# An antibody Fv against a Sel1 repeat protein

The starting design is an antibody Fv modelled against helices and a connecting loop of a Sel1 repeat family protein from Vibrionaceae. Every verdict on binding comes from a computed assessment of the interface, and the structures too are predicted rather than measured.

Target sequence: MKQDFNKSAHFLEGAAKSGDAKSQFRYSALLLDGKGTPKNEAMALHYSKLAADNNYPDALYTTALMYFNGFGTEKNHDLALYYAEKAMKKGDSEASKLVKHIKSKKKKLFGLFN

Starting design: VH: QVQLVQSGAEVKKPGASVKVSCRASGYTVEDDYTHWVRQAPGQGLEWMGWSLSLFGLTNYTQKFQGRVTLTTDTSINTAYMELSRLRPDDTAVYYCAREVDTPNNQTYLEPWGQGTLVTVSS VL: QSVLTQPPSASGSPGQSVTISCTGTSNDVEEYSSVSWYQHHPGKAPKLMIYEDSKRASGVPDRFSGSKSGNTASLTVSGLQAEDEADYYCNSWAGGSASVFGGGTKLTVL

Predicted starting complex, target first:
């Protein structure tokens, strides 16, 4: 099916504002990439975090990546690890890779500065 | 020893593309952000973007969106920046740099590659 | 858009001190994260001098110092030497994910 991002963004915005976690996650993805709506990383994080805090599975890893890379926020490896570990417990293999990577970075930093 | 060694100077015509390589030694290039920064003659440093290839992520300034492609060949520990639809004002020295984390969630860029002069002339 | 403003030039005689400022925009975003300073001699790679506002990179002489107060970071070069003649750039992060450089300051040693 061909994607019409403008129509998708309009519908998802309404549903996301009403609290639908799946719509919140999907709208956050459009905001992050600027598809059918102006790119807005801060609002993308806002909606991704709302969906993740309601344990919507796909939002957990995305929120972890946003904290890890600093999309819409300052980088925060502790929050990134928190959401990535929740995603990993739900079977997300990409989240497992991120957890391992963050822990490896923390171990390397500890060795260099202590 | 952590080091970045870039490919040699290039001369291109408007409308062409250029691909600059950045070979890392002393660390695994896919594990860290690789940044690309350029300096046009008489101008300051201009940040272009970064890649984090372990997770397939890139980030570019709006100015370069659609013209810049950042890739990595992990088999030779090398990052690449390709700039397409070249214009004379893309004439610059292009640098790669590794992002380093501090314990305070701050970062800085070290080391930098030696730079690659790309000249675009009509 | 985050912007870091530096004076385009600065100068001093050997043995004197020079301070280069780097000021972020004050509109709707003012918290820059920590500031780094890079020295750039023509034809060479940029070199890290200062990170986390005031920490010297390894091998950087203690006559280079950095500070930050409010929305302005400063690089001070004391005891100026001919080799200090270079371009100096401040650097920080917009929103955590995108790097931004100041416009650069050409330091001339008279």
């Amino acid at each position: 099916m061909k994607q019409d991002f403008n129509k998708s963004a309009h519908f998802l915005e309404g549903a996301a504002k009403s609290g639908d976690a799946k719509s919140q996650f999907r709208y956050s993805a459009l905001l992050l990439d600027g598809k059918g709506t102006p790119k807005n990383e801060a609002m993308a994080l806002h909606y991704s975090k709302l969906a993740a805090d309601n344990n919507y599975p796909d939002a957990l890893y995305t929120t972890a990546l946003m904290y890890f890379n600093g999309f819409g926020t300052e980088k925060n490896h502790d929050l990134a690890l928190y959401y990535a570990e929740k995603a990993m417990k739900k079977g997300d293999s990409e989240a497992s890779k991120l957890v391992k990577h963050i822990k490896s970075k923390k171990k390397k930093l500890f060795g260099l500065f202590n | 020893q952590v080091q970045l060694v870039q490919s040699g100077a290039e001369v291109k015509k408007p409308g062409a593309s250029v691909k600059v390589s950045c070979r890392a030694s002393g660390y695994t290039v896919e594990d860290d952000y690789t940044h690309w920064v350029r300096q046009a003659p008489g101008q300051g440093l201009e940040w272009m973007g970064w890649s984090l290839s372990l997770f397939g992520l890139t980030n570019y300034t709006q100015k370069f969106q659609g013209r810049v492609t950042l890739t990595t060949d992990t088999s030779i520990n090398t990052a690449y920046m390709e700039l397409s639809r070249l214009r004379p004002d893309d004439t610059a020295v292009y640098y790669c740099a590794r992002e380093v984390d501090t314990p305070n969630n701050q970062t800085y860029l070290e080391p930098w590659g030696q730079g690659t002069l790309v000249t675009v002339s009509s | 858009q985050s912007v870091l403003t530096q004076p385009p030039s600065a100068s001093g005689s050997p043995g004197q001190s020079v301070t280069i400022s780097c000021t972020g925009t004050s509109n709707d975003v003012e918290e820059y994260s920590s500031v780094s300073w890079y020295q750039h001699h023509p034809g060479k790679a940029p070199k890290l001098m200062i990170y986390e506002d005031s920490k010297r990179a390894s091998g950087v002489p203690d006559r280079f110092s950095g500070s930050k107060s409010g929305n302005t970071a400063s690089l001070t070069v004391s005891g100026l030497q001919a080799e200090d003649e270079a371009d100096y750039y401040c650097n920080s992060w917009a929103g955590g994910s995108a790097s931004v450089f100041g416009g650069g300051t050409k330091l001339t040693v008279l």

Residues are numbered sequentially along each chain. In CDR-H2, heavy-chain Leu52, Leu54 and Phe55 lie against a helical surface formed by target Phe68, Lys97, Leu98 and His101. Heavy-chain Tyr33 and Trp50 meet target Asn69, while heavy-chain Asp32 and Asp101 form salt bridges with target Lys105, and heavy-chain Glu99 with target Lys75. Light-chain Ser33 and Ser97 reach the target loop that runs from Gly70 to Asn76.

## Trial 1: light-chain S33K

With S33K in CDR-L1, predicted binding is unchanged. Light-chain Ser33 hydrogen bonds to target Glu74, whereas the lysine simply rests against it. Opposite charges might be expected to pair, but no salt bridge appears, and the mutation is not kept.

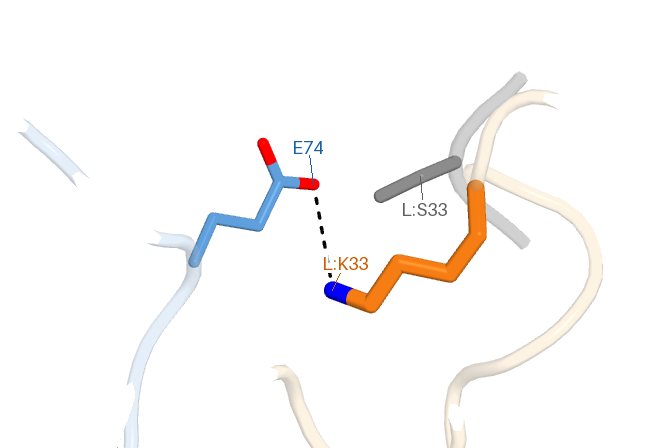
Light-chain S33K is shown with target Glu74; in the close-ups, the old side chain is gray, the new one orange and target residues blue. The close-ups each come from a single predicted structure, whose polar contacts are dashed; the text goes by what most predictions agree on, which may be fewer bonds.

## Trial 2: heavy-chain Y33F

The CDR-H1 mutation Y33F is predicted to diminish binding sharply. Heavy-chain Tyr33 hydrogen bonds to target Asn69 and lies against both Asn69 and Lys75. Phenylalanine keeps the ring but lacks the hydroxyl, which suggests that a polar partner for Asn69 matters here. The variant cannot be placed reliably on the target, so its contacts are unknown. Tyrosine stays.

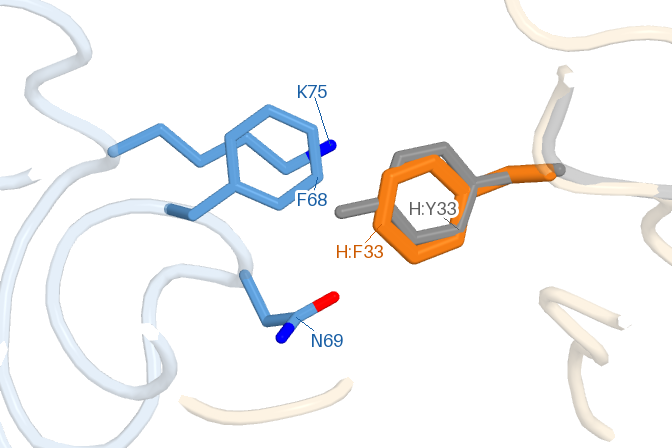
Heavy-chain Y33F is laid onto the earlier design's pose, with target Phe68, Asn69 and Lys75.

## Trial 3: heavy-chain L52Y

L52Y, in CDR-H2, ranks lower than the best design so far. Like the leucine, the tyrosine contacts target Phe68, and it adds a hydrogen bond to target His101. However, heavy-chain Trp50 loses its packing against target Asn69. The larger ring may unsettle its neighbours at a cost the new bond cannot repay, and leucine is retained.

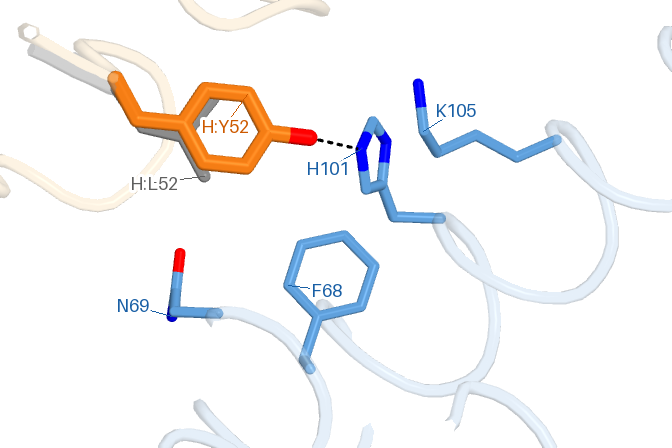
Heavy-chain L52Y appears with target Phe68, Asn69, His101 and Lys105.

## Trial 4: heavy-chain T107S

T107S, in CDR-H3, is predicted to boost binding. Heavy-chain Thr107 only grazes target Lys75, but the serine hydrogen bonds to it, and heavy-chain Asp101 gains a salt bridge to the same lysine. Removing a methyl group may let these oxygen atoms gather more closely around the positive charge.

That appears to outweigh two lost contacts: heavy-chain Leu52 with target Phe68, and the hydrogen bond from light-chain Ser97 to target Glu41. The variant becomes the best design so far.

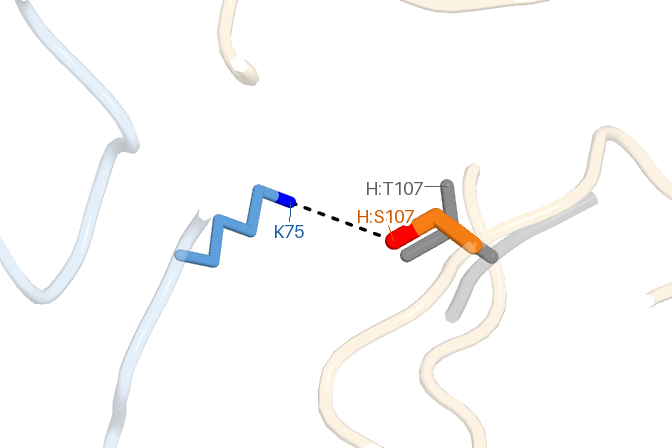
Heavy-chain T107S is shown beside target Lys75.

## Trial 5: heavy-chain Y33H

Predicted affinity is higher with Y33H in CDR-H1. The histidine preserves the hydrogen bond to target Asn69, though not the tyrosine's packing against Asn69 and Lys75. Heavy-chain Leu52 regains target Phe68. Meanwhile, heavy-chain Asp101 leaves target Leu109, and light-chain Ser97 loses its bond to the backbone of target Gly70.

Taken with Y33F, this suggests that hydrogen bonding counts for more than ring size at this position, and the compact imidazole may fit more easily. Y33H is carried forward with T107S.

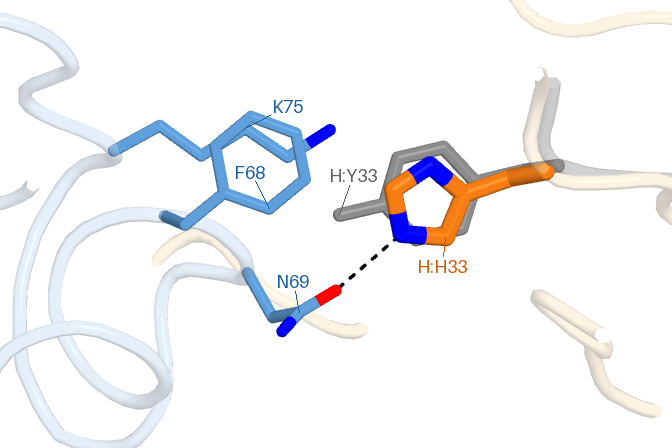
Heavy-chain Y33H is drawn with target Phe68, Asn69 and Lys75.

## Trial 6: heavy-chain Y108S and light-chain S33G

When Y108S in CDR-H3 is combined with S33G in CDR-L1, predicted binding is reduced. Heavy-chain Tyr108 brushes target Phe113, while the serine has no lasting contact. Light-chain position 33 is by now only marginally in touch with target Glu74, and remains so as glycine.

Elsewhere, heavy-chain Asp101 loses target His77, and heavy-chain Asn105 loses target Lys75 and Asn76. The aromatic ring may help support CDR-H3, but the two mutations cannot be judged separately. Neither is kept.

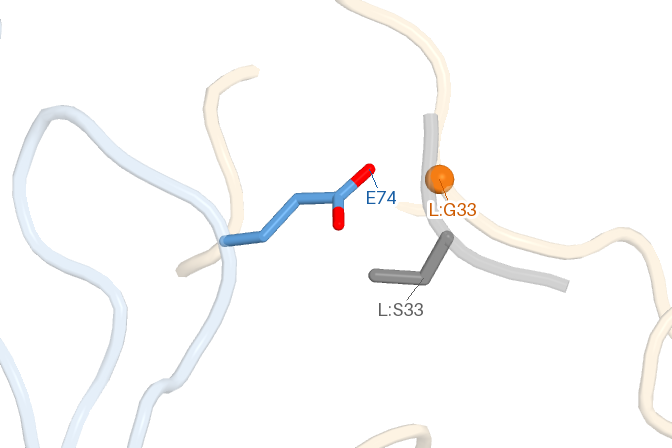
Light-chain S33G is shown with target Glu74.

## Trial 7: light-chain Y32N

Y32N, in CDR-L1, leaves predicted affinity about where it was. Both tyrosine and asparagine make only glancing contact with target Glu74, so the large ring seems to contribute little to the interface. The mutation is set aside.

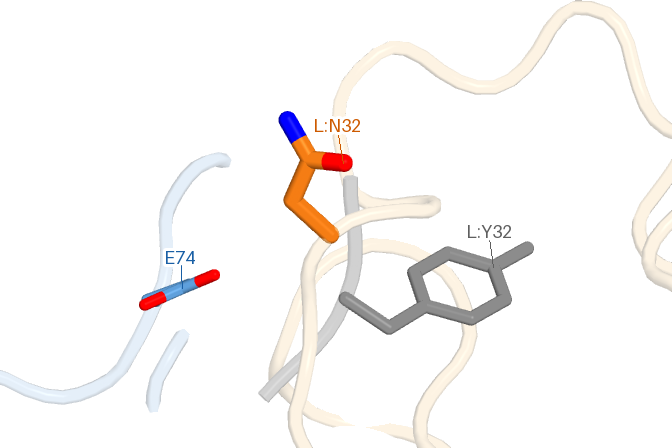
Light-chain Y32N appears alongside target Glu74.

## Trial 8: light-chain G95V

The CDR-L3 mutation G95V ranks level with the best design so far. Valine keeps the glycine's backbone hydrogen bond to target Thr73 and adds packing against target Gly72 and Thr73. Heavy-chain Gln106 also gains a hydrogen bond to target Glu74. The contacts do not explain why these additions bring no benefit, and glycine stays.

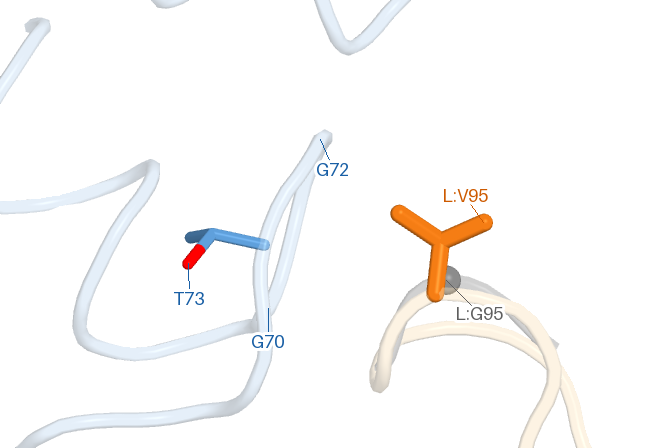
Light-chain G95V is drawn with target Gly70, Gly72 and Thr73.

## Trial 9: light-chain E31N and G95T

Together, E31N in CDR-L1 and G95T in CDR-L3 leave predicted binding unchanged. Light-chain Glu31 has a faint contact with target Glu74, which the asparagine does not sustain. In place of the glycine's backbone bond to target Thr73, the threonine lies against target Glu41 and hydrogen bonds to it and to the backbone of Gly70 and Gly72. Such polar contacts may do little more than replace bonds to water. The pair is not adopted.

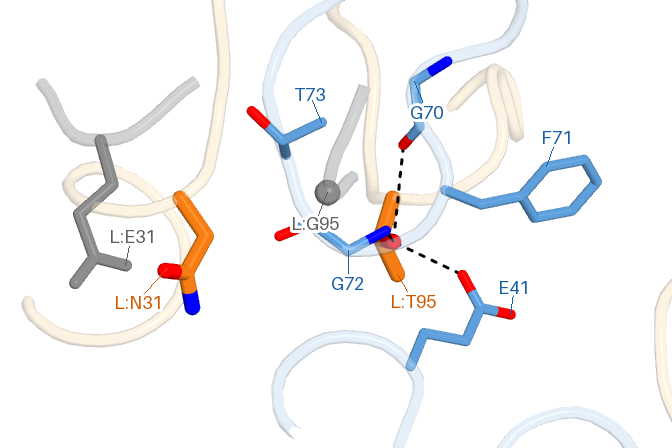
Light-chain G95T and E31N are shown with target Glu41, Gly70, Phe71, Gly72 and Thr73.

## Trial 10: heavy-chain F55A

With F55A in CDR-H2, predicted affinity is much lower. Heavy-chain Phe55 covers target Leu98, Lys97 and His101, whereas alanine manages only a slight contact with target Leu65. Heavy-chain Leu54 also loses its backbone hydrogen bond to target Lys97, and new packing between heavy-chain Asp101 and target Lys105 does not compensate. The ring probably both buries nonpolar surface and holds the loop against the helix. Phenylalanine is retained.

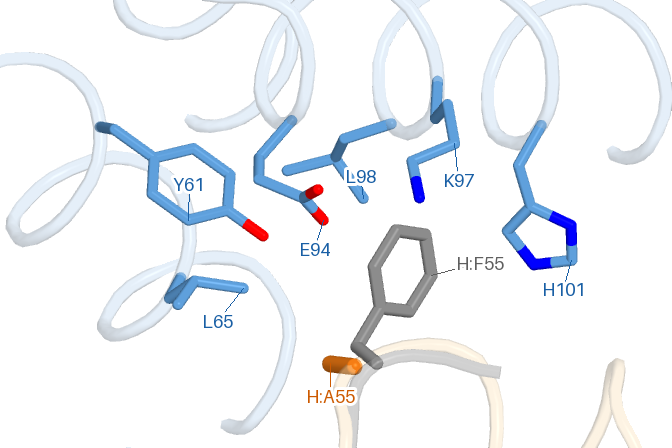
Heavy-chain F55A appears among target Tyr61, Leu65, Glu94, Lys97, Leu98 and His101.

## Trial 11: heavy-chain Y108F

Predicted binding is unchanged by Y108F in CDR-H3. The phenylalanine settles against target Phe113, which the tyrosine only skims. The hydroxyl thus seems dispensable, but the closer aromatic contact brings no clear gain, so tyrosine remains.

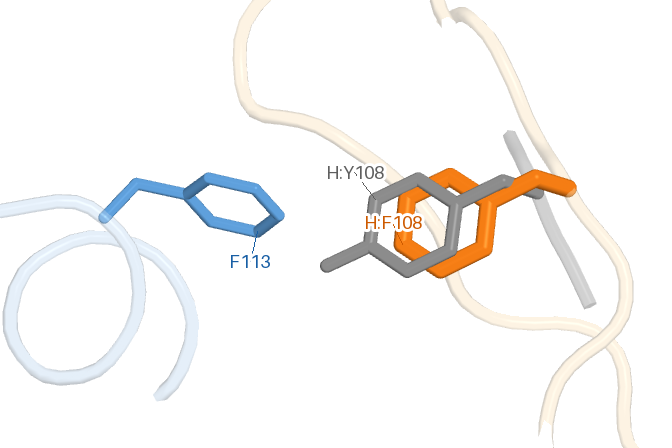
Heavy-chain Y108F is shown next to target Phe113.

## Trial 12: heavy-chain L54T and light-chain G95H

L54T in CDR-H2 with G95H in CDR-L3 ranks about the same as the best design so far. The threonine keeps the leucine's backbone hydrogen bond to target Lys97, while the side-chain contact shifts from target His101 to Lys97. The histidine gives up the glycine's bond to target Thr73 and just reaches target Glu41. Both positions appear tolerant, although opposing effects could cancel. Neither mutation goes forward.

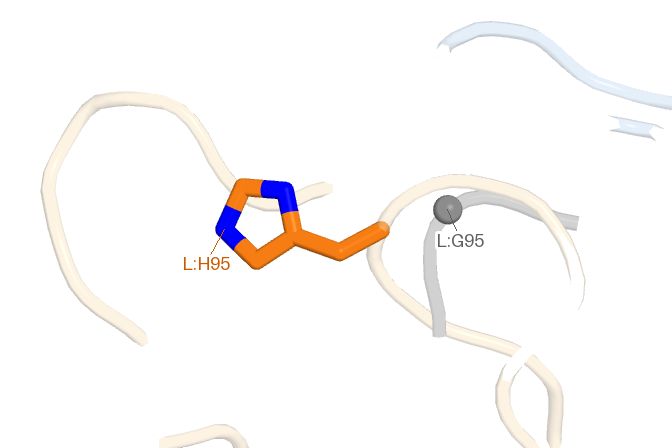
Light-chain G95H is shown with no target residue close enough to be drawn.

## Trial 13: light-chain E31R

E31R, in CDR-L1, makes no appreciable difference to predicted binding. Reversing a negative charge near target Glu74 might seem helpful, but arginine, like glutamate, hardly meets that residue. The position is probably too peripheral for its charge to count, and glutamate stays.

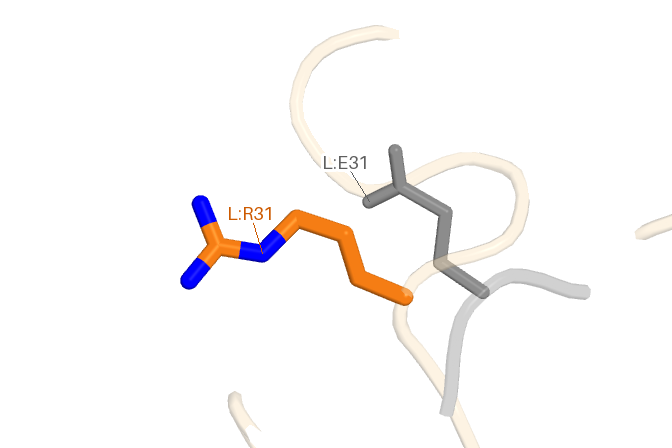
Light-chain E31R is pictured without target residues, as none lies close enough.

## Trial 14: heavy-chain L52I and S107G

The combination of L52I in CDR-H2 and S107G in CDR-H3 is predicted to diminish binding. Isoleucine only brushes target Phe68 and Asn69, where leucine sits firmly against Phe68. Glycine, lacking a hydroxyl, loses the serine's hydrogen bond to target Lys75.

New contacts of heavy-chain Phe55 with target Phe68, and of heavy-chain Asn105 with target His77, do not make up the difference. Either mutation could be responsible, and both are dropped.

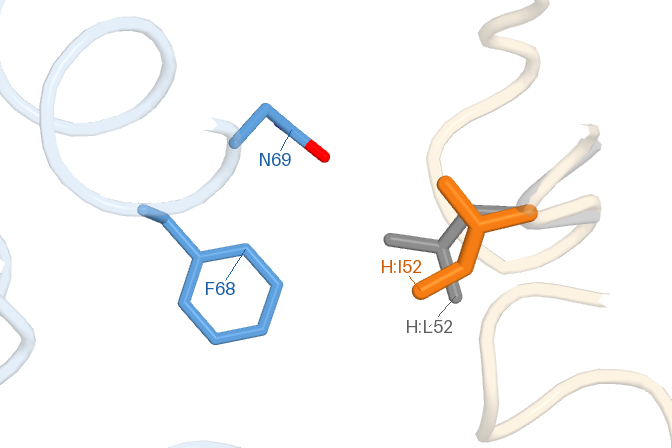
Heavy-chain L52I is drawn with target Phe68 and Asn69.

## Trial 15: heavy-chain L57S and light-chain W93R

With L57S in CDR-H2 and W93R in CDR-L3, predicted binding is improved. Heavy-chain position 57 trades packing against target Leu65 for a hydrogen bond to target Asn69. Light-chain Trp93 only grazes target Lys75, but the arginine lies along it and hydrogen bonds to the backbone of Asn69, despite bringing two positive charges close together.

Heavy-chain Phe55 takes over the contact with target Leu65, while heavy-chain Leu54 and Asp101 gain packing against target Lys97 and Lys105, respectively. Heavy-chain Ser107 loses its bond to target Lys75, and light-chain Ser97 its packing against target Gly70. The added bonds to Asn69 plausibly outweigh these losses, though neither mutation can be credited alone. Both are kept.

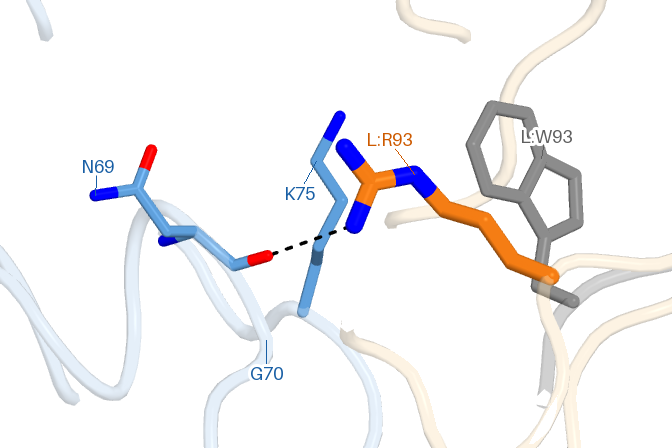
Light-chain W93R is shown with target Asn69, Gly70 and Lys75.

## The final design

The best design overall carries heavy-chain Y33H, L57S and T107S with light-chain W93R. It ranks far higher than the starting design, and its interface is predicted with confidence.

Final design: VH: QVQLVQSGAEVKKPGASVKVSCRASGYTVEDDHTHWVRQAPGQGLEWMGWSLSLFGSTNYTQKFQGRVTLTTDTSINTAYMELSRLRPDDTAVYYCAREVDTPNNQSYLEPWGQGTLVTVSS VL: QSVLTQPPSASGSPGQSVTISCTGTSNDVEEYSSVSWYQHHPGKAPKLMIYEDSKRASGVPDRFSGSKSGNTASLTVSGLQAEDEADYYCNSRAGGSASVFGGGTKLTVL

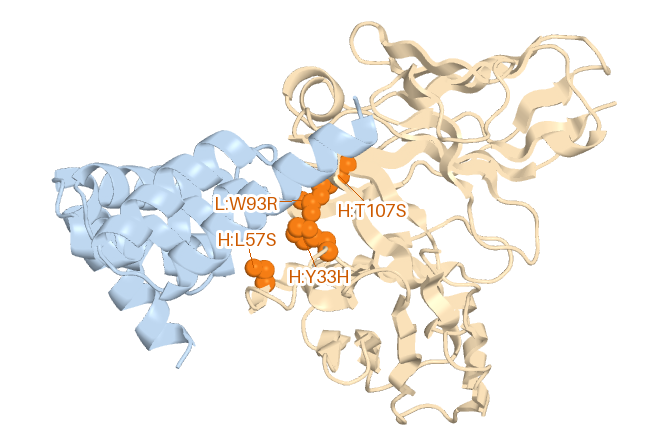
The whole final complex is shown with the target in pale blue, the binder in pale orange and the side chains that differ from the start as orange spheres.

## What this target wants from a binder

The predictions favor hydrogen-bonding partners around target Asn69. Histidine suits heavy-chain position 33 best of the residues tried, and heavy-chain Ser57 and light-chain Arg93 are favored as a pair. The helical patch of target Leu65, Lys97, Leu98 and His101 appears to need a large hydrophobic side chain, supplied by heavy-chain Phe55, with heavy-chain Leu52 against target Phe68 nearby.

Acidic heavy-chain residues Asp32, Glu99 and Asp101 meet target Lys75 and Lys105 in the final model, although no trial mutates them. Serine is preferred to threonine at heavy-chain position 107, even though its bond to Lys75 does not persist.

The predictions argue most strongly against losing the polar group at heavy-chain position 33 or the bulk at position 55, and also against tyrosine at position 52. Removing the ring at heavy-chain position 108 deserves caution, on the evidence of one paired trial. Light-chain positions 31 to 33 and 95 accept varied side chains, but positive charge near target Glu74 and extra contacts along that loop bring no predicted gain.